The target is a peptidase S53 activation domain-containing protein from Bacillales, possibly a single domain of it: MDKNLVRVPGSERAALPNAKKEDLADPNEKLLVTIVVRRPSTTAKLNSMIEKATNGPLSECGHLSREEFASNHGANLNDLKKVEEFVKKQGLEVKDINITAGTVILAGTVDKFSTAFGVELAHYEHPDFTYRGRTGHVHVPEELADIVEALNR

The starting binder is a 69-residue miniprotein: MRLVIVFEFDDGDTVELIRDIDKGTFSLRAFNANGKFVEERDLTERQYYNLRVLAGKLARKVVYETYPN

Folding the sequences together gives this model.
Amino acid sequence: MDKNLVRVPGSERAALPNAKKEDLADPNEKLLVTIVVRRPSTTAKLNSMIEKATNGPLSECGHLSREEFASNHGANLNDLKKVEEFVKKQGLEVKDINITAGTVILAGTVDKFSTAFGVELAHYEHPDFTYRGRTGHVHVPEELADIVEALNR
Amino acid sequence: MRLVIVFEFDDGDTVELIRDIDKGTFSLRAFNANGKFVEERDLTERQYYNLRVLAGKLARKVVYETYPN
């Protein structure tokens, strides 16, 4: 049964130049993969800081902690909850969530990652080395397409 | 002579506050966590000094640099 998955924009990969696709990766091999989740832009953070620097006396900046500021410009908690719910439903384990960096570290098998994100992991032989990789796009449910920015190792 | 204060934030973004003594100008430069230049802006003197205080509270690391012109 086909899943209603959509491509993550900007996720397309090609094989390295001169590399050839070989065998599929071992479906039982365990991996750590990082999901990158959207965050407010660097420009948005800068605008917030400049607004505070323009509109208030220095003394009125005293209630914003470094931790609160980092959290305010990190990943949205509802977005992280949606990602966490999806990956747990796919049988992947959440190892770490970093709100400030907008990252979720996942553990799971090749099989579970491939199914969850609609990718095919294979070994590629380059003249100088071999590597495990994929071609094409990462896929996620439609509700996550604007939330998930990348999958990295 | 340019005075540069580099503020590094917890997410890896950096902001440089720049005072050009010779020109009498104030500005900032912003870089994302990958070190890529994002933008540069002119600042008023008031904005510059207020930002020094604010960014100093919010950054995880501050570095002071001086460059001749």

The site on the target is mostly helical. L46, M49, I50, A53 and F69 form a hydrophobic surface, bordered by the basic residues R39, K45 and R66 and the polar T42, T43, N47 and T54. The binder covers it with strands, loops and a helix. All structures here are computed, and every change in binding reflects how a prediction model judges the interface, with nothing measured. Each design makes one or more swaps in the parent sequence, meaning the best binder so far.

The first design combines F9->Y with A30->V and is a far poorer predicted binder. In the parent sequence, F9 on the first strand packs against the target's M49 and F69, while A30 on the third strand only grazes the target's T42 and L46. The variant has no reliable pose. A hydroxyl may be costly to bury among hydrophobic side chains, or valine may crowd its neighbours, but the two effects cannot be separated.

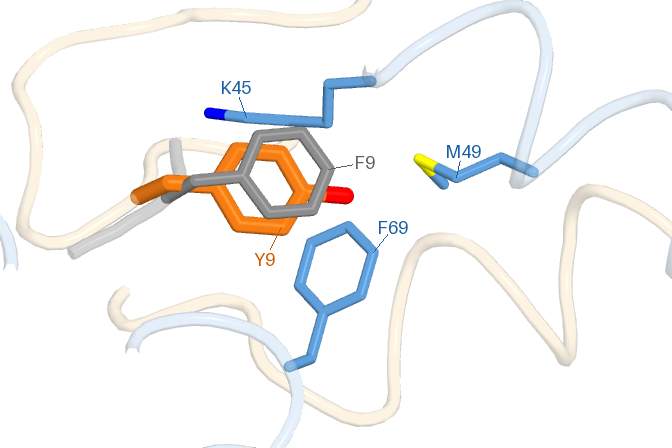
F9->Y near the target's K45, M49 and F69, with the variant laid onto the earlier design's pose, the old side chain gray, the new one orange and target residues blue. Dashes in these pictures mark polar contacts in a single prediction; a bond that most other predictions lack is treated as absent in the text.

With D10->T, L28->M and N32->H together, predicted affinity falls sharply. The binder's loop residue D10 forms a salt bridge with the target's R66, its L28 rests on the target's L46 and I50, and its N32 hardly reaches the target. Threonine cannot supply the charge that pairs with arginine, which makes it a plausible culprit, but the model cannot place this variant with confidence and no swap is isolated.

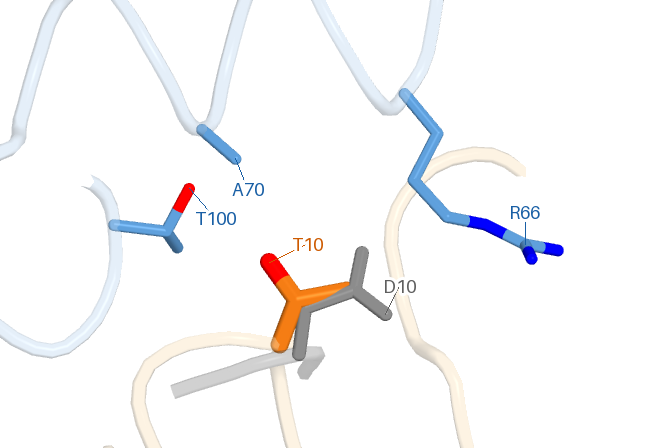
D10->T with the target's R66, A70 and T100.

Next comes V15->F, on the second strand, which is predicted to bind more tightly. Valine only brushes the target's L46, whereas phenylalanine packs against K45, L46 and M49. The ring appears to fill hydrophobic space that the short side chain leaves empty, including some along the hydrocarbon stem of the lysine. The binder's R46 and K57 also gain hydrogen bonds to the target backbone, at T54 and L64 respectively. F15 joins the parent sequence.

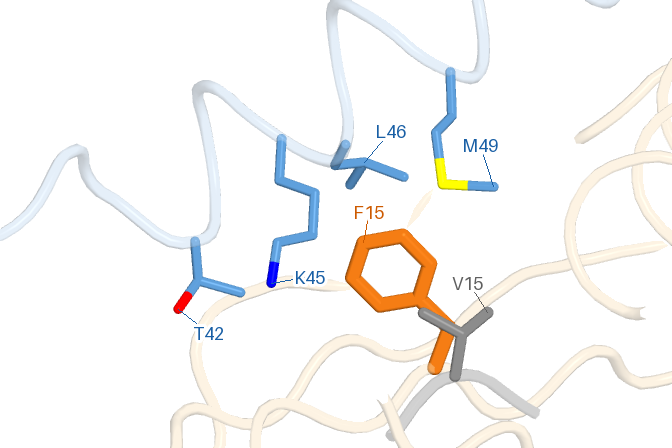
V15->F with the target's T42, K45, L46 and M49.

Pairing F15->L with A55->F ranks worse. Leucine makes only glancing contact with the target's L46 and M49. The new ring at binder position 55, in the helix, does pack on M49, which alanine hardly reaches, but the binder's K57 and L58 both lose their hold on the target's L64. One added contact evidently need not make up for losses around it.

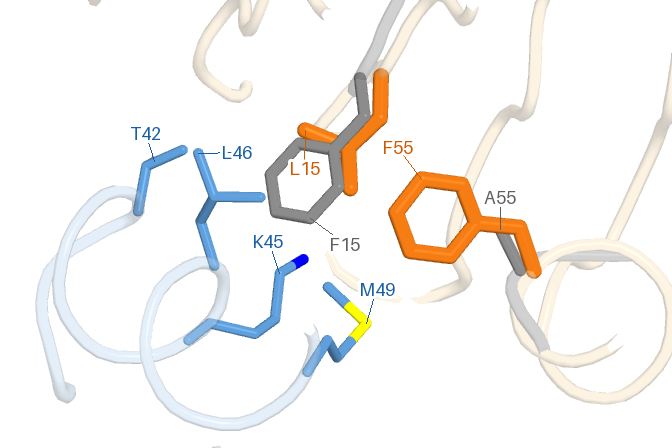
F15->L and A55->F with the target's T42, K45, L46 and M49.

Two loop swaps, A33->M and A59->S, give a better predicted binder. Methionine keeps alanine's light touch on the target's R39 and extends it to A101, while serine, like the alanine before it, just skims the target's R66. These faint contacts do not explain the gain, and neither swap can be credited alone. Both are carried forward.

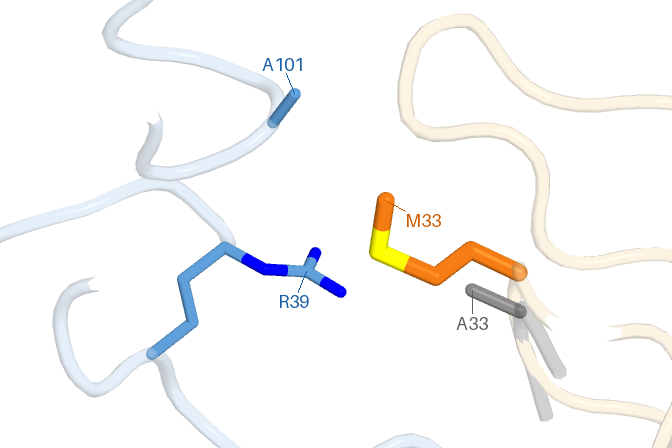
A33->M with the target's R39 and A101.

K57->R, in the helix, is predicted to be tolerated, ranking about level with the parent sequence. Lysine's hydrogen bond to the backbone of the target's L64 gives way to loose contacts with C61, G62, L64 and R66. That particular bond therefore seems dispensable, at least when a long, positive side chain remains. The parent sequence keeps its lysine.

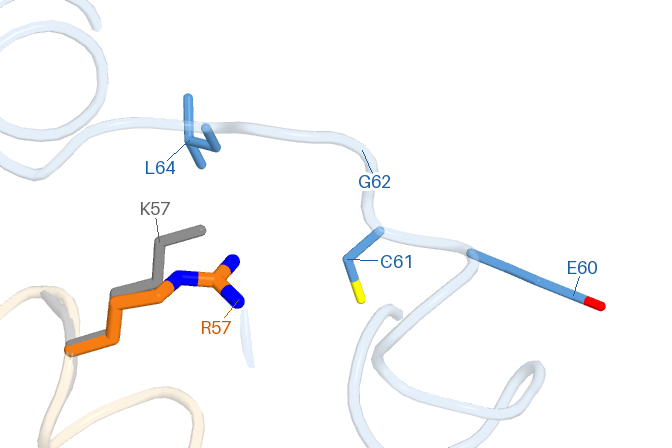
K57->R with the target's E60, C61, G62 and L64.

On its own, F15->L is predicted to bind more weakly. Packing against the target's K45, L46 and M49 dwindles to a light touch on L46 and M49, and although the binder's L28 and L51 pick up the target's I50, they do not compensate. Both valine and leucine now trail phenylalanine here, suggesting that the position needs the reach and broad face of the ring as well as hydrophobicity. This swap could also account for the earlier loss alongside A55->F.

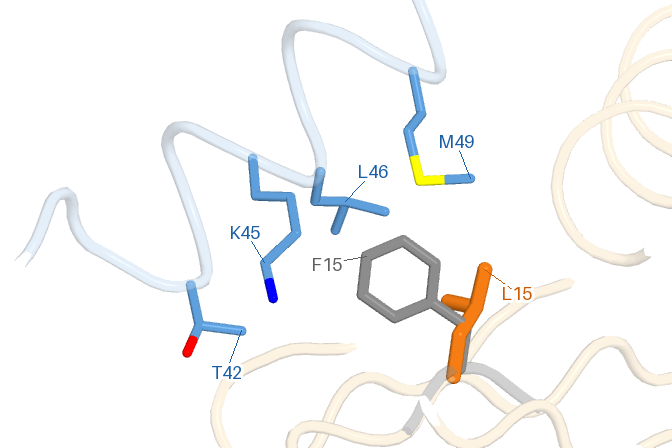
F15->L with the target's T42, K45, L46 and M49.

The design carrying L28->F and L54->F ranks far worse. In the parent sequence, L28 sits against the target's L46, and the helix residue L54 against the target's M49 and K52. No dependable complex emerges for the variant. Both leucines are already packed, so there may be no room for a rigid ring at one or both positions.

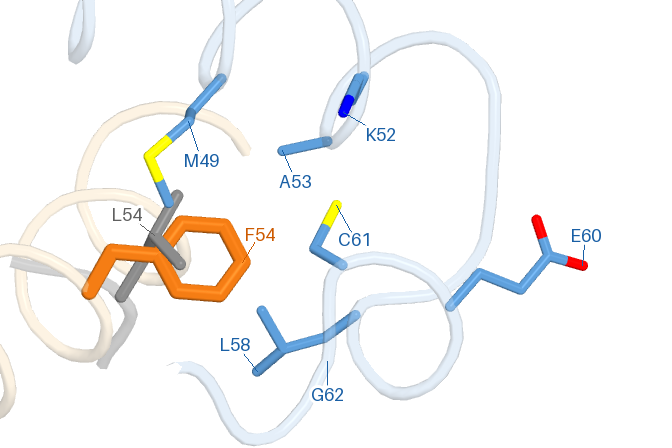
L54->F with the target's M49, K52, A53, L58, E60, C61 and G62.

Together, D11->E, Q47->Y and L54->Y are predicted to be severely damaging. Each replaces a working residue: the binder's D11 forms salt bridges with the target's R39 and K45, Q47 hydrogen-bonds to the target's T54, and L54 packs on the target's M49 and K52. Glutamate keeps the charge but moves it outward, and the tyrosines add bulk. With the pose uncertain, blame cannot be assigned, though this is another large loss involving a ring at position 54.

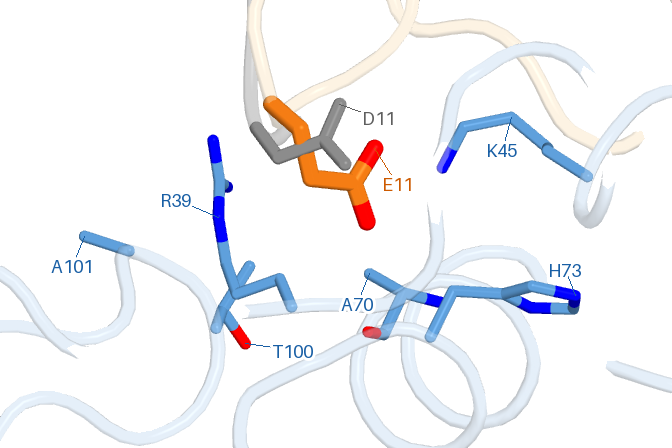
D11->E with the target's R39, K45, A70, H73, T100 and A101.

Predicted affinity falls with M33->L. Leucine still brushes the target's R39 but no longer reaches A101, and contacts elsewhere shuffle in both directions. The longer, unbranched methionine may suit this edge of the site better than leucine or the original alanine, although such slight contacts are thin evidence for a mechanism.

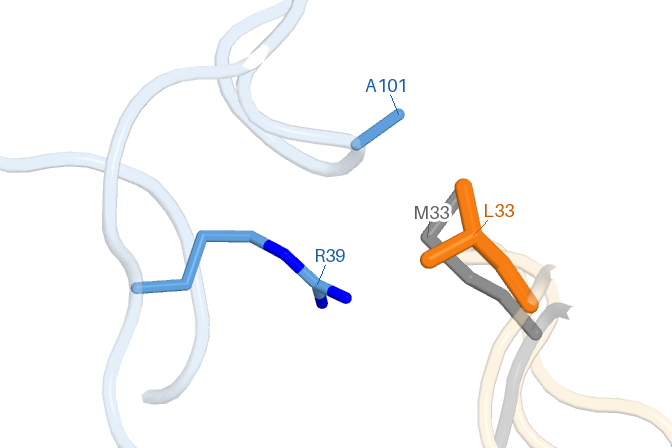
M33->L with the target's R39 and A101.

Combining F15->L, L28->V and K57->R yields a poorer predicted binder. This time L15 packs on the target's L46 and M49, but it still misses K45. V28 preserves the contact with the target's L46, and R57 again trades a backbone hydrogen bond for loose contacts. Given the single swaps, the missing ring at position 15 is the likeliest cause, and the effect of V28 remains unknown.

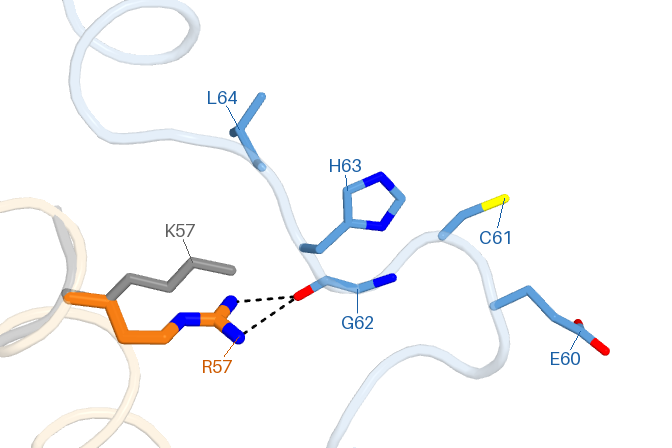
K57->R with the target's E60, C61, G62, H63 and L64.

N50->W, in the helix, ranks worse. Asparagine packs on the target's A53 and P57 and hydrogen-bonds to the backbone of A53. Tryptophan spreads over A53, G56, P57 and L58 but gives up that bond. At this position a small, well-placed polar group seems to be worth more than a larger contact surface.

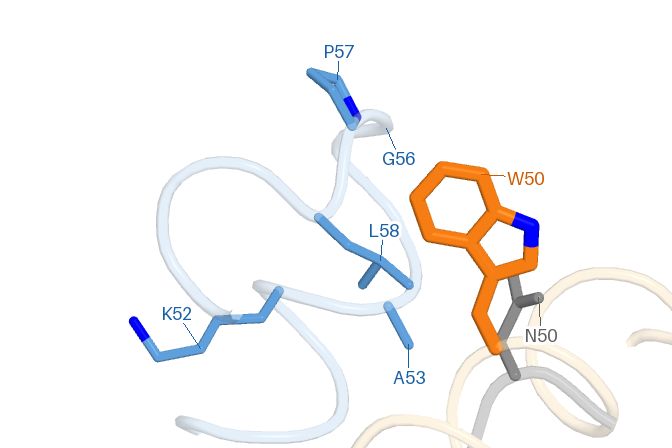
N50->W with the target's K52, A53, G56, P57 and L58.

The small swap A55->S is predicted to weaken binding. Alanine lightly touches the target's M49, and serine makes no consistent contact. Further away, the binder's F7 and F9 gain packing, but D10 loses its salt bridge to the target's R66 and D11 slips off T100. Serine is more polar and less helix-friendly than alanine, so it may subtly alter how the binder sits.

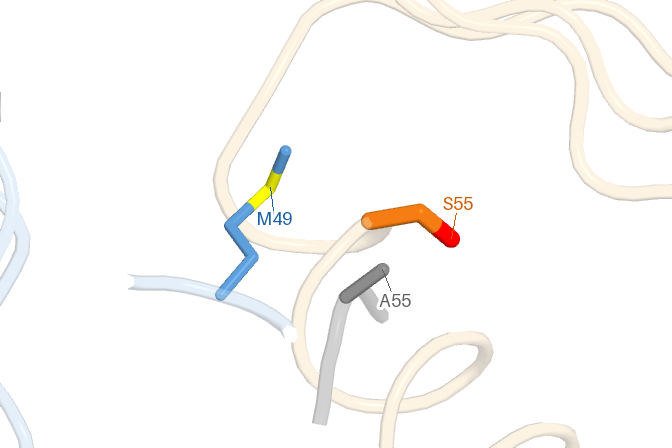
A55->S with the target's M49.

With D11->N, the design is predicted to bind much more weakly. Aspartate packs against the target's R39 and T100 and forms salt bridges with R39 and K45, whereas asparagine retains only a hydrogen bond to K45. The two side chains are almost the same size and shape, so the comparison points strongly to the negative charge as what this basic patch needs.

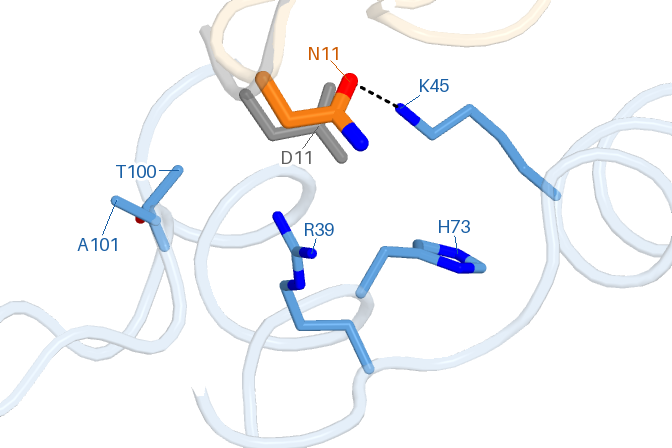
D11->N with the target's R39, K45, H73, T100 and A101.

R41->Y, on the fourth strand, sends predicted affinity steeply down. Arginine lies along the target's L46 and I50 and hydrogen-bonds to N47, while tyrosine keeps only the packing on I50. Arginine probably fits because its flexible stem covers hydrophobic surface while its tip reaches a polar partner, a combination the stiff ring does not reproduce.

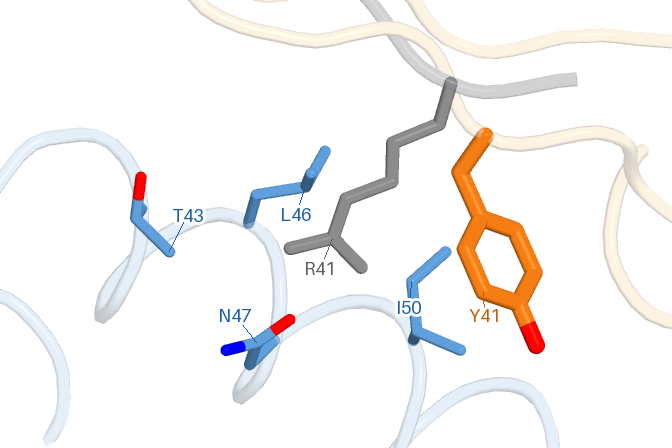
R41->Y with the target's T43, L46, N47 and I50.

The loop swap N34->F is predicted to be advantageous. Asparagine has no lasting contact with the target, but phenylalanine packs on V36, in a target strand. The binder's D13 also gains a salt bridge to the target's R39, while D10 loses its packing on A70. The ring seems to extend the interface onto unused hydrophobic surface without displacing a working side chain. F34 enters the parent sequence.

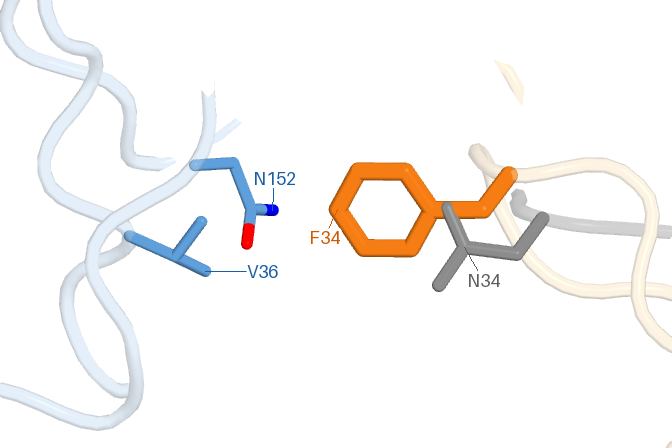
N34->F with the target's V36 and N152.

A design with E16->N, K36->E and V53->I ranks better. Binder positions 16 and 36 make no stable contact with the target before or after, and isoleucine actually loses valine's packing on the target's L58. The contacts leave this gain unexplained. An effect on the binder's own fold or charge distribution is possible, and all three swaps are kept as a group.

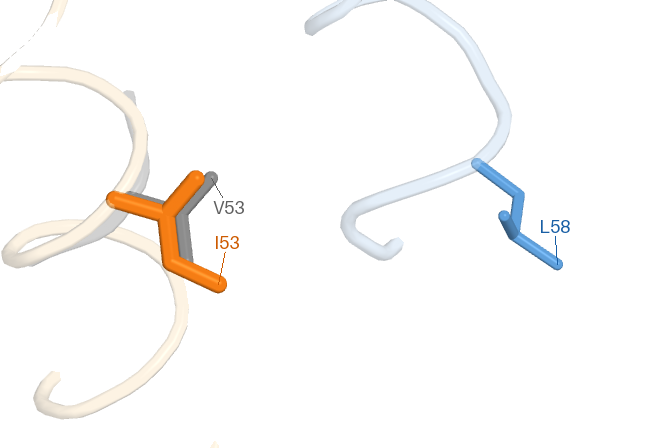
V53->I with the target's L58.

F31->M, on the third strand, leaves predicted affinity essentially unchanged. Either side chain only grazes the target's T42, and new packing of the binder's M33 on the target's A101 brings no clear benefit. The position appears peripheral to the interface, and the parent sequence keeps F31.

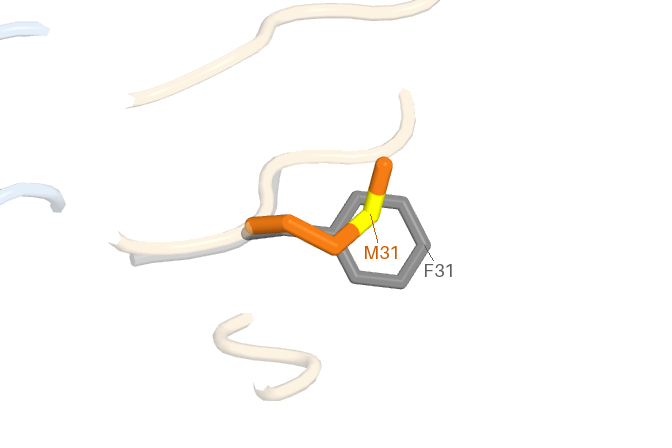
F31->M, with no target residue close enough to be drawn.

The best design overall carries V15->F, E16->N, A33->M, N34->F, K36->E, V53->I and A59->S. It is a far better predicted binder than the starting one, and its interface is modelled with confidence.

Its sequence is: MRLVIVFEFDDGDTFNLIRDIDKGTFSLRAFNMFGEFVEERDLTERQYYNLRILAGKLSRKVVYETYPN

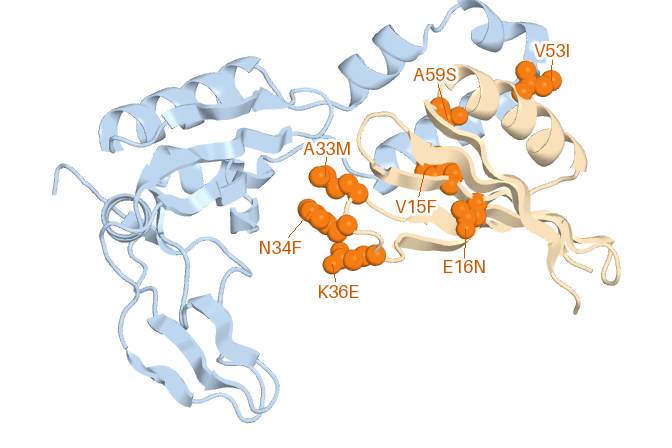
The whole final complex, with the target pale blue, the binder pale orange and the side chains that differ from the start as orange spheres.

For this target, the predictions favor a hydrophobic centre with well-matched polar edges. The target's L46, M49 and F69 are covered by the binder's F9, F15, L28, L51, L54 and L58. Phenylalanine is preferred over smaller aliphatic side chains at position 15, and also at position 34 over asparagine, where it reaches the target's V36. The basic rim calls for acidic partners, above all the binder's D11 against the target's R39 and K45, with D13 alongside it and D10 facing the target's R66. The binder's R41 and N50 each combine packing with a hydrogen bond, to the target's N47 and the backbone of A53 respectively, while E39 and Q47 bond to the target's T43 and T54. Methionine does better than leucine at binder position 33, and positions 31 and 57 allow some latitude.

The predictions argue against neutralizing D11, shrinking F15, exchanging R41 or N50 for a bulky aromatic, and putting serine at position 55. Rings at positions 28 and 54 and changes to F9 or D10 also call for caution, though that evidence comes only from combined swaps. Added bulk is favored where it reaches unoccupied hydrophobic surface and leaves the existing salt bridges and hydrogen bonds in place.